Substitutions in a nanobody against an RNA 2',3'-cyclic phosphodiesterase

The surface covered by this nanobody was a stretch of strands and flanking loops, where aromatic side chains lay among several arginines. It belonged to an RNA 2',3'-cyclic phosphodiesterase from an unclassified member of Candidatus Omnitrophota. All the structures and effects on binding came from computer prediction, and none was measured.

The target sequence was: MLLVLHFTLMYSETLRTFIAIELSEELRQELRKLQQELKQSNIDAKWVKSENIHLTLKFLGNIDLNQIEQTKNILKETSRQVKPFHLHLSGVGAFPKLDYPRVLWVGVDEGENETTEIAKRLEEDLEKIGFQKENRPFSPHLTLARIHGSKNKDKLKSLIQQTTFISKNKTYVDKVTLFKSTLTPKGSIYNIIHQQPLFIV

The starting nanobody, numbered sequentially rather than by an antibody scheme, was: QVQLVESGGGLVQPGGSLRLSCAASRSISSLYYVGWYRQAPGKERESVASHYDFEPPYYADSVKGRFTISRDNAKNTVYLQMNSLKPEDTAVYYCTTFHLTRGTASWGQGTQVTVSS

The predicted pose of the binder on its target:
């Protein structure tokens, strides 16, 4: 009994996690083509593999098994409050600003209100279990690339300003997913911890 | 909002070493991005080292092999180890984070590093 308790304390497991909305394969293909166009800027960046592109609702960082179970319960409560919806993508830009870009993104038009509502509810409920709230508004977007340095940032800015992106396809959003992320030499691998269906009571 | 406070700057001779620290007001294990920028007089602020969660660290070519970014989650602190310092490394060094779901950055006030004989 004491040895088992000691073993459990020594092997406390944490996982890098985030909550997100998954995209259809059709949208991922459209985003892959957009990434290929934007890569012509030669910006110093790590481009997100198209299979990994998603709409992040909350980044949790490193959490333990108890926090994972609490998060699943929060997702269950949130799912009862928002019915399934369609997600449509529009717009290209960089955060926080083009002079010091960190994330190259695609924006959301249809589904913006629903994703924002989900993010707000998650933020409020996750605060109750120790995750600090942000005061600033949620900015729904999908990350295309993580930018490292400043090389070719002016060419990237010009290319973004000349680019019009409006997705041809939509994603039907009927679930919210808790992911874990594992860093490998070939990049990040995302695995599903939990998928929470959205439904109307 | 994350508050960031840098320390560890100072005057050092060429070839010397310094370790910069950045204390964060919240858990750094929940931060998507941490980085170090520097700004020399009359120049634009430039990225020195960066660490997106889920990725290996990245370094500017001018510091690669000499500088190392790291995190200590237990101490809630980000570090920049600077070895083999050169006069061109003279600058104010800033710790910064990026808030993925808000699209905004937070910056520290900076710490001066001066490399001269």
């Amino acid at each position: 009994m004491l040895l088992v308790l000691h073993f459990t304390l020594m092997y406390s497991e944490t996982l890098r996690t985030f909550i997100a909305i998954e995209l259809s394969e059709e949208l991922r293909q459209e985003l892959r083509k957009l990434q290929q166009e934007l890569k012509q800027s030669n910006i110093d960046a790590k481009w997100v593999k198209s299979e990994n592109i998603h709409l992040t609702l909350k980044f949790l960082g490193n959490i333990d098994l108890n926090q994972i179970e609490q998060t699943k319960n929060i997702l269950k409560e949130t799912s009862r409050q928002v019915k399934p919806f369609h997600l449509h993508l529009s717009g290209v830009g960089a955060f926080p600003k083009l002079d010091y870009p960190r994330v190259l993104w695609v924006g959301v038009d249809e589904g913006e209100n629903e994703t924002t509502e989900i993010a707000k509810r998650l933020e409020e409920d996750l605060e109750k279990i120790g995750f600090q709230k942000e005061n600033r508004p949620f900015s729904p977007h999908l990350t295309l690339a993580r930018i490292h340095g400043s090389k070719n940032k002016d060419k990237l800015k010009s290319l973004i300003q000349q680019t019009t992106f409006i997705s041809k396809n939509k994603t039907y959003v009927d679930k919210v997913t808790l992911f874990k992320s594992t860093l490998t030499p070939k990049g990040s691998i995302y695995n599903i911890i939990h998928q929470q269906p959205l439904f109307i009571v | 909002q994350v508050q960031l406070v840098e320390s560890g700057g100072g005057l050092v001779q060429p070839g010397g070493s310094l370790r910069l620290s950045c204390a964060a007001s919240r858990s750094i294990s929940s931060l998507y991005y941490v980085g170090w920028y520097r700004q020399a007089p009359g120049k634009e602020r430039e990225s020195v080292a960066s660490h997106y969660d889920f990725e290996p660290p990245y370094y500017a070519d001018s510091v690669k092999g000499r500088f190392t970014i790291s995190r200590d989650n237990a101490k809630n602190t980000v570090y920049l180890q600077m070895n083999s310092l050169k006069p061109e490394d003279t600058a104010v060094y800033y710790c910064t984070t990026f808030h993925l779901t808000r699209g905004t950055a937070s910056w520290g006030q900076g710490t001066q590093v001066t490399v001269s004989s």

Each design added two substitutions to the running best, initially this starting nanobody.

In terms of predicted binding, Pro56Phe + Gly103Lys was neither a gain nor a loss. In CDR2, Phe56 extended proline's contact with target Leu183 to Thr184 and Pro185. In CDR3, where glycine had only grazed the target, Lys103 reached its Phe95, Trp105, Ser139 and His141. Contacts lost elsewhere may have offset these additions, and the starting nanobody stayed.

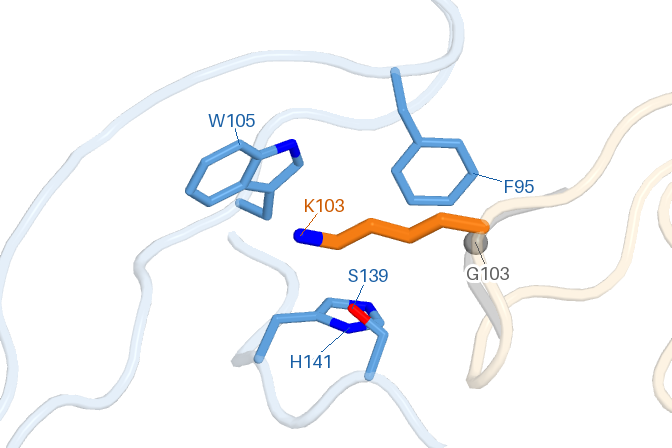
Gly103Lys is shown with the old residue in gray, the new one in orange, and target Phe95, Trp105, Ser139 and His141 in blue. These views use one predicted model apiece and draw its polar contacts as dashes; a bond that most other predictions lack is treated as absent in the text.

Arg102Lys + Gly103Leu probably impaired binding. The binder's Arg102, in CDR3, had lain along the target loop from Glu134 to Phe138 and formed a salt bridge with target Glu123. Lysine kept the loop contacts but lost the bridge and a hydrogen bond to target Ser139, while Leu103 packed against target Phe95. Arginine's longer reach may have mattered, though the substitutions were not separated.

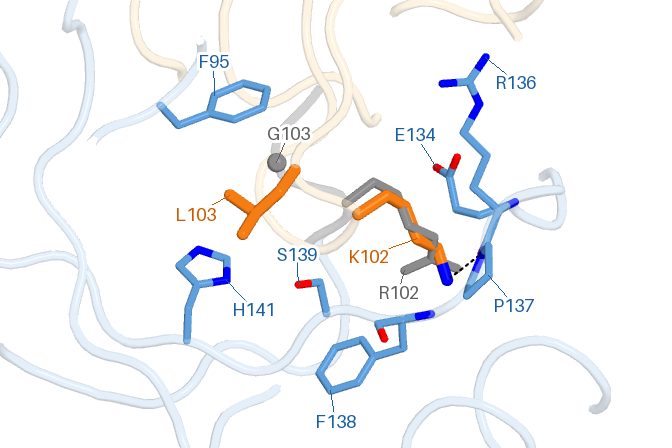
Arg102Lys and Gly103Leu are shown with target Phe95, Glu134, Arg136, Phe138 and His141.

As far as binding the target went, Glu55Trp + Leu100Tyr was predicted to be strongly detrimental. Glu55 in CDR2 had lain against target Lys46 and paired with Arg146, while Leu100 in CDR3 had touched target Thr56 and His141. The variant could not be placed reliably, so lost charge and excess bulk were only possible explanations.

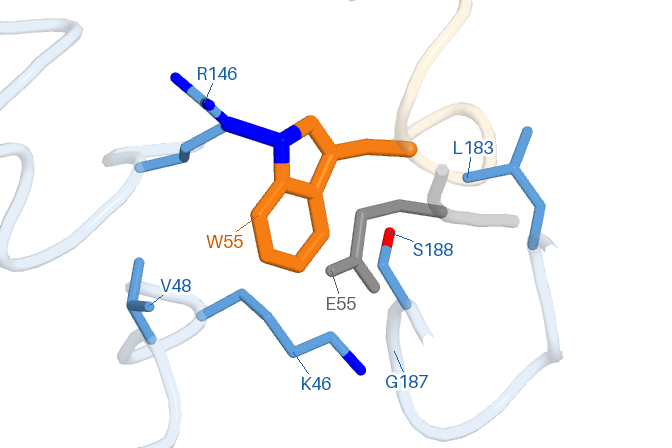
Glu55Trp is shown with target Lys46, Val48, Arg146 and Leu183.

The Pro56Ser + Ala105Glu pair boosted predicted affinity and became the running best. Ser56 retained little of proline's contact with target Leu183. Glu105 in CDR3 kept alanine's packing against target Pro96 and added a salt bridge to target Arg102, which the binder's Tyr37 released. Pairing that positive charge was a plausible source of the gain, although serine could have contributed.

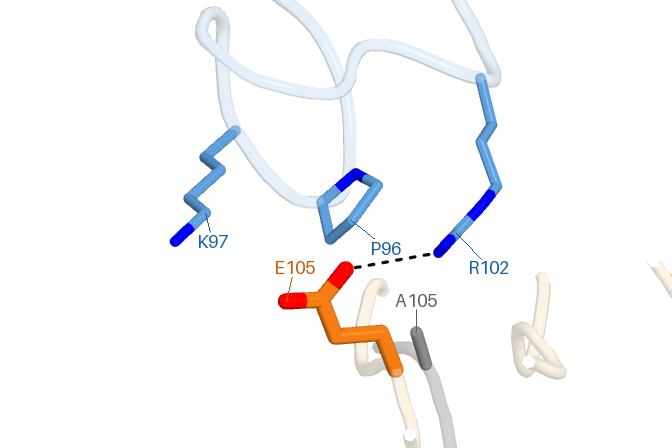
Ala105Glu is shown with target Pro96, Lys97 and Arg102.

In modelled binding, Tyr52Phe + Tyr58Arg, both in CDR2, was a step backward. Without its hydroxyl, residue 52 still packed but no longer hydrogen-bonded to the backbone of target Arg102 and Ile147. Arg58 stayed against target His148 and gained a salt bridge to Asp44, apparently too little compensation.

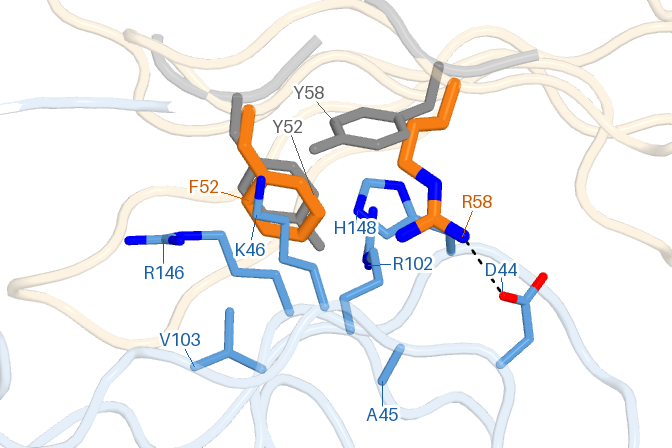
Tyr52Phe and Tyr58Arg are shown with target Asp44, Arg102, Arg146 and His148.

Tyr32Arg + Tyr33Ala, both in CDR1, probably impaired binding severely. Tyr32 had packed on target Phe59 and hydrogen-bonded to Arg146, and Tyr33 had rested against target Arg102. Now Arg32 sat near the like charge of target Arg136, and Ala33 made no consistent contact. Repulsion and lost packing could both have been responsible.

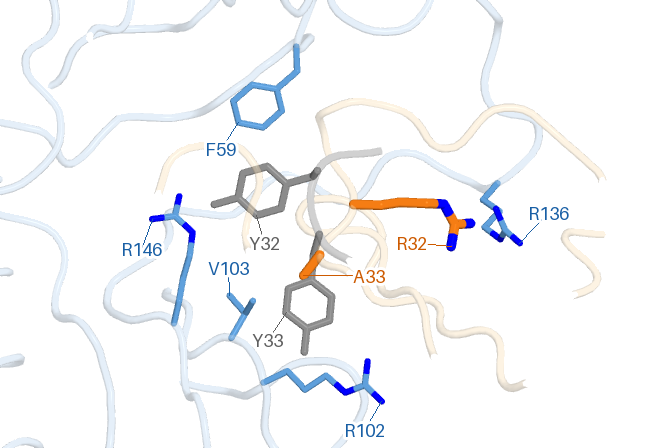
Tyr32Arg and Tyr33Ala are shown with target Phe59, Arg102, Arg136 and Arg146.

For binding, Arg26Tyr + Gly103Val was computed to be about neutral and was not kept. In CDR1, Tyr26 preserved arginine's packing on target Gln132 and replaced its salt bridge to Glu134 with a hydrogen bond. Val103 added contacts with target Phe95 and Ser139. The charge at 26 therefore seemed dispensable, at least in this pairing.

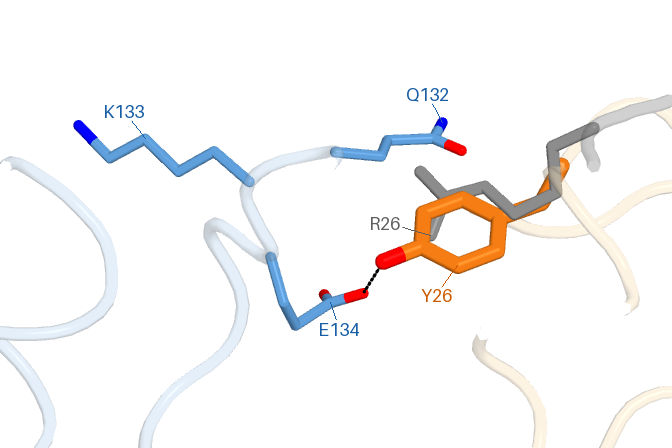
Arg26Tyr is shown with target Gln132, Lys133 and Glu134.

The Phe54Gly + His99Arg pair badly compromised predicted affinity. Phe54 in CDR2 had nestled against target Phe18, Phe59 and Ser181, whereas glycine kept only the backbone hydrogen bond to Ser188. In CDR3, Arg99 turned histidine's hydrogen bond with target Glu134 into a salt bridge. Stripping the ring from an aromatic patch seemed the likelier cause.

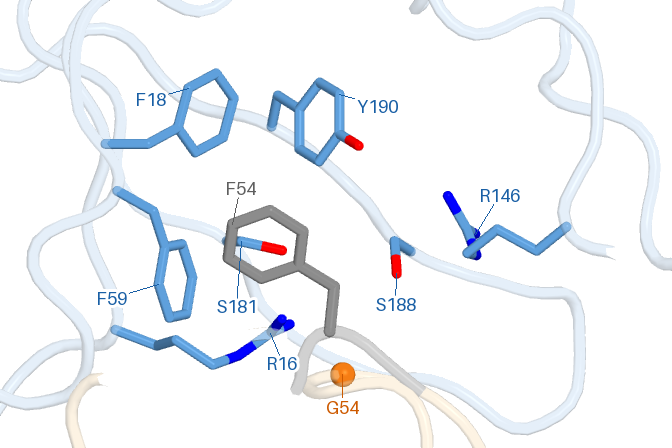
Phe54Gly is shown with target Phe18, Phe59, Ser181 and Ser188.

In terms of predicted binding, Asp53Tyr + Glu105Trp was a long step backward. Tyr53 in CDR2 gained hydrogen bonds to the backbone of target Thr17 and Gly61, but gave up aspartate's salt bridge to Arg16. Trp105 merely packed on target Arg102, where glutamate had paired with it. This suggested that the arginines were better served by acids than by rings at these positions.

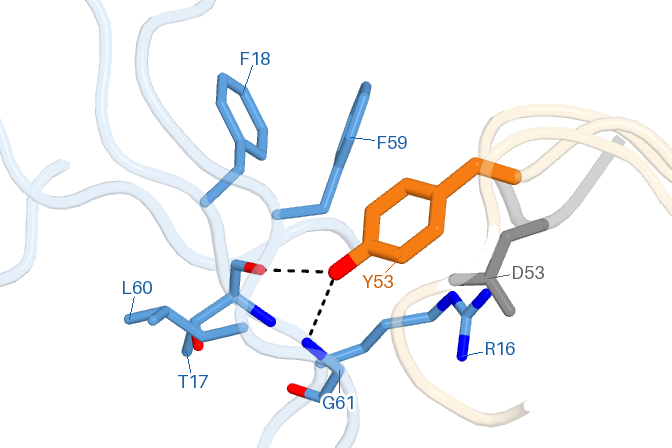
Asp53Tyr is shown with target Arg16, Thr17, Phe59 and Gly61.

Ser30Ala + Ser56Val probably weakened binding. Ser30 in CDR1 had only brushed target Phe59 and Gln132, and alanine brushed just Phe59. Val56 was as marginal against target Leu183 as serine had been. These small local changes did not explain the result, though some contacts disappeared elsewhere.

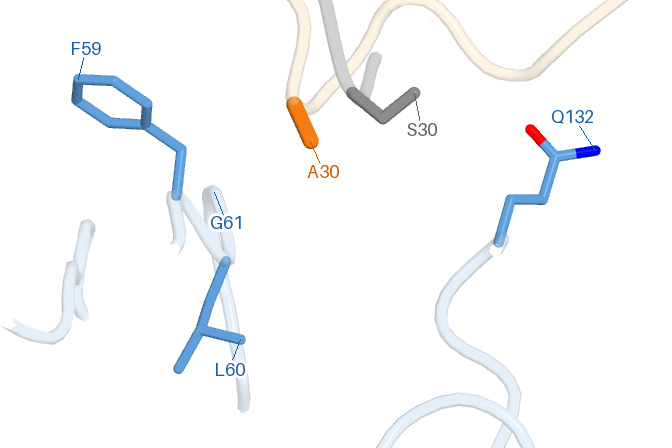
Ser30Ala is shown with target Phe59, Leu60, Gly61 and Gln132.

As far as binding went, Tyr33Leu + Glu105Tyr was expected to be highly detrimental. Both original side chains had engaged target Arg102, one by packing and one by charge. No trustworthy pose emerged, but removing the acid at 105 had again accompanied a large decline.

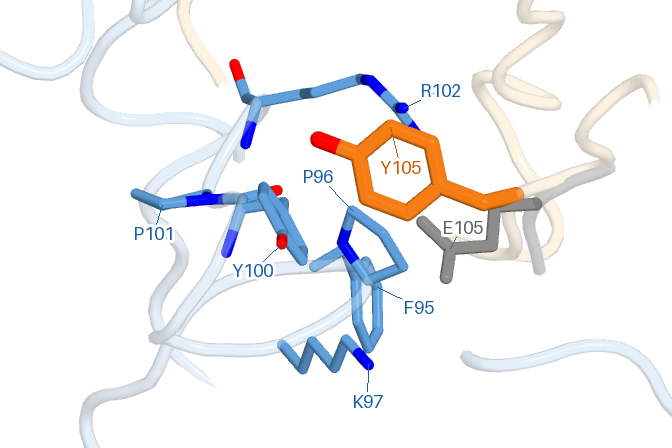
Glu105Tyr, overlaid on the earlier design's pose, is shown with target Phe95, Pro96 and Arg102.

The Leu31Tyr + Leu100Met pair sharply reduced predicted affinity. In CDR1, Leu31 had hardly met target Phe59, while tyrosine packed on it and on Lys58 and Glu134, adding hydrogen bonds. Met100 kept target Val103 but left Thr56 and His141 for Arg146, and the binder's Tyr52 lost its hold on target Arg102. The added contacts may have come at the expense of the surrounding fit.

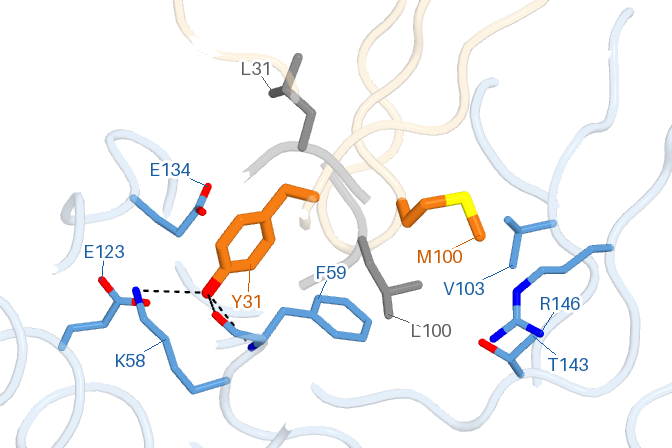
Leu31Tyr and Leu100Met are shown with target Lys58, Phe59, Val103, Glu134 and Arg146.

In modelled binding, Tyr58Phe + Gly103Tyr fell far below the running best. Phe58 stayed on target His148 and also touched Asp44. Tyr103 packed against target Phe95 and hydrogen-bonded to His141, well beyond glycine's reach, but the whole nanobody shifted. Since lysine and valine had been tolerated at 103, the rigid ring may have been harder to accommodate.

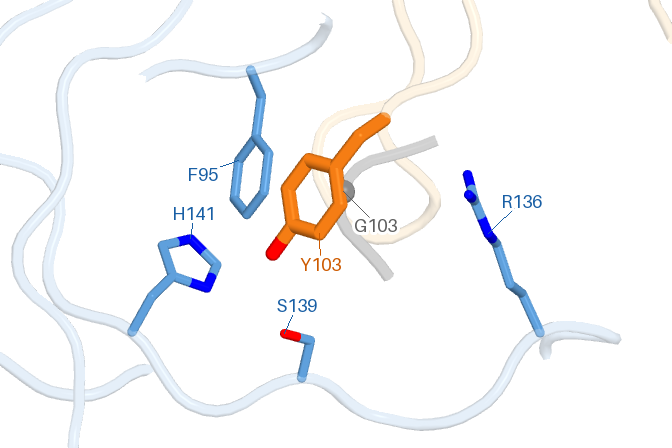
Gly103Tyr is shown with target Phe95, Arg136, Ser139 and His141.

Tyr33Glu + Thr104Glu probably impaired binding. Residue 33 left target Arg102 for a salt bridge with Arg146, and Glu104 in CDR3 added a bridge to target Arg136, which threonine had only packed against. However, the binder's Tyr52 lost its packing and hydrogen bond with target Arg102. New charge pairs evidently did not guarantee a gain.

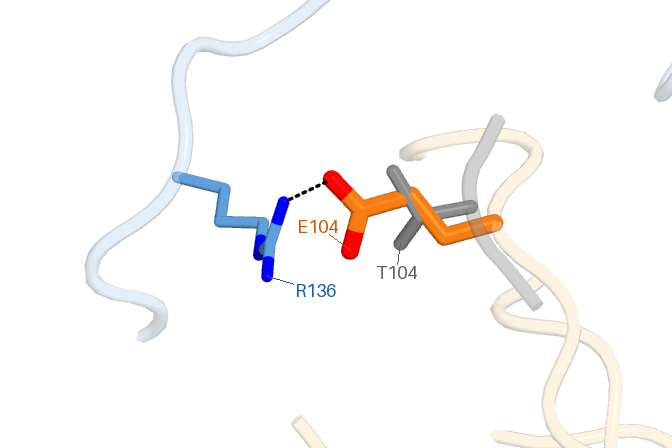
Thr104Glu is shown with target Arg136.

For binding the target, Ser56Ile + Thr101Met was predicted to be detrimental. Ile56 packed more fully than serine on target Leu183. In CDR3, Met101 kept threonine's contacts with target Phe138 and Ser139 and added Thr56, Leu57 and Phe59. The contacts offered no clear explanation, although both designs with a beta-branched residue at 56 had fared worse.

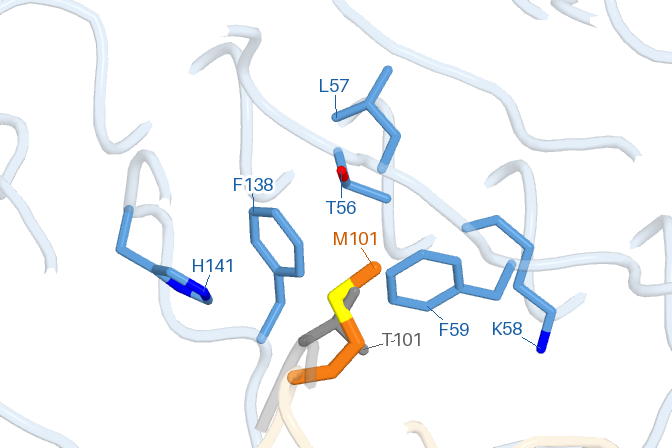
Thr101Met is shown with target Thr56, Leu57, Phe59 and Phe138.

The Ser30Thr + Leu31Gly pair raised predicted affinity and became the running best. Thr30 packed against target Phe59, Leu60 and Gly61, where serine had made only glancing contact. Gly31, like leucine, scarcely touched the target, and the binder's Tyr32 gained a hydrogen bond to target Glu134. Glycine's flexibility may have let CDR1 settle, with threonine's methyl group improving the fit.

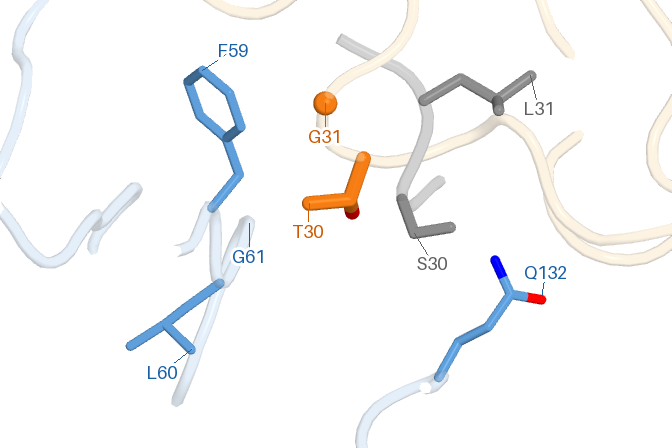
Ser30Thr and Leu31Gly are shown with target Phe59, Leu60, Gly61 and Gln132.

In terms of predicted binding, Tyr33Asp + Phe98Ile was an improvement and was carried forward. Asp33 exchanged tyrosine's contacts with target Arg102 for a salt bridge to Arg146. In CDR3, Ile98 kept phenylalanine's neighbours, target Phe95, Pro96, Arg102 and Val103. Glutamate at 33 had made the same bridge in a poorer design, so aspartate's shorter reach, the accompanying substitutions or the altered CDR1 could have made the difference.

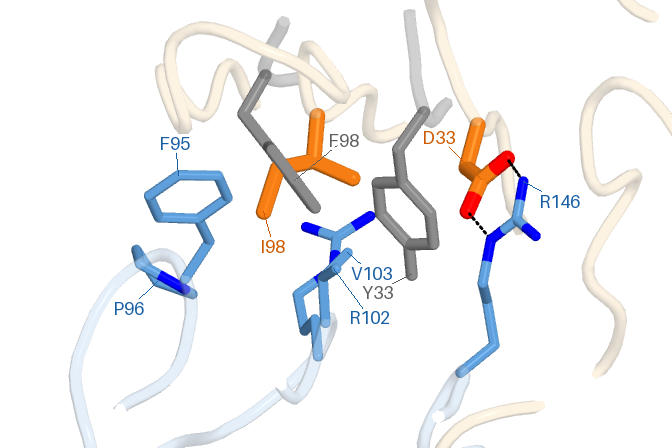
Tyr33Asp and Phe98Ile are shown with target Phe95, Pro96, Arg102, Val103 and Arg146.

That design was the best overall, with a confidently modelled interface and far better predicted binding than the start. It carried Ser30Thr + Leu31Gly + Tyr33Asp + Pro56Ser + Phe98Ile + Ala105Glu.

Its sequence was: QVQLVESGGGLVQPGGSLRLSCAASRSISTGYDVGWYRQAPGKERESVASHYDFESPYYADSVKGRFTISRDNAKNTVYLQMNSLKPEDTAVYYCTTIHLTRGTESWGQGTQVTVSS

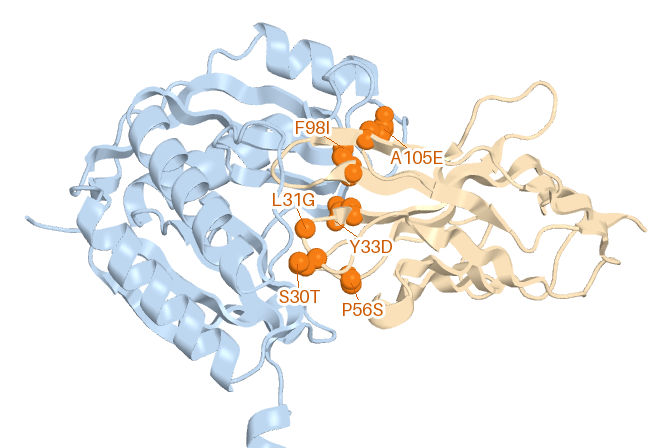
The final complex is shown with the target in pale blue, the binder in pale orange, and side chains that differ from the start as orange spheres.

With every substitution tested in a pair, the lessons for single positions remained inferences. The predictions favored well-placed acids facing the target's arginines: binder Asp33 at Arg146, Asp53 at Arg16 and Glu105 at Arg102. They favored an aromatic ring at binder position 54 against target Phe18 and Phe59, and a hydrophobic side chain at 98 against target Phe95 and Val103. They also favored keeping the binder's Tyr52 with its hydroxyl, its Leu100, and its Arg102 reaching target Glu123, along with the small Thr30, Gly31 and Ser56.

The predictions argued against a positive charge at binder position 32, beta-branching at 56, and large rings replacing the acids at 53, 55 or 105 or the residues at 31, 100 and 103. On this surface, they favored compact side chains that preserved the surrounding fit over larger ones that simply touched more of the target.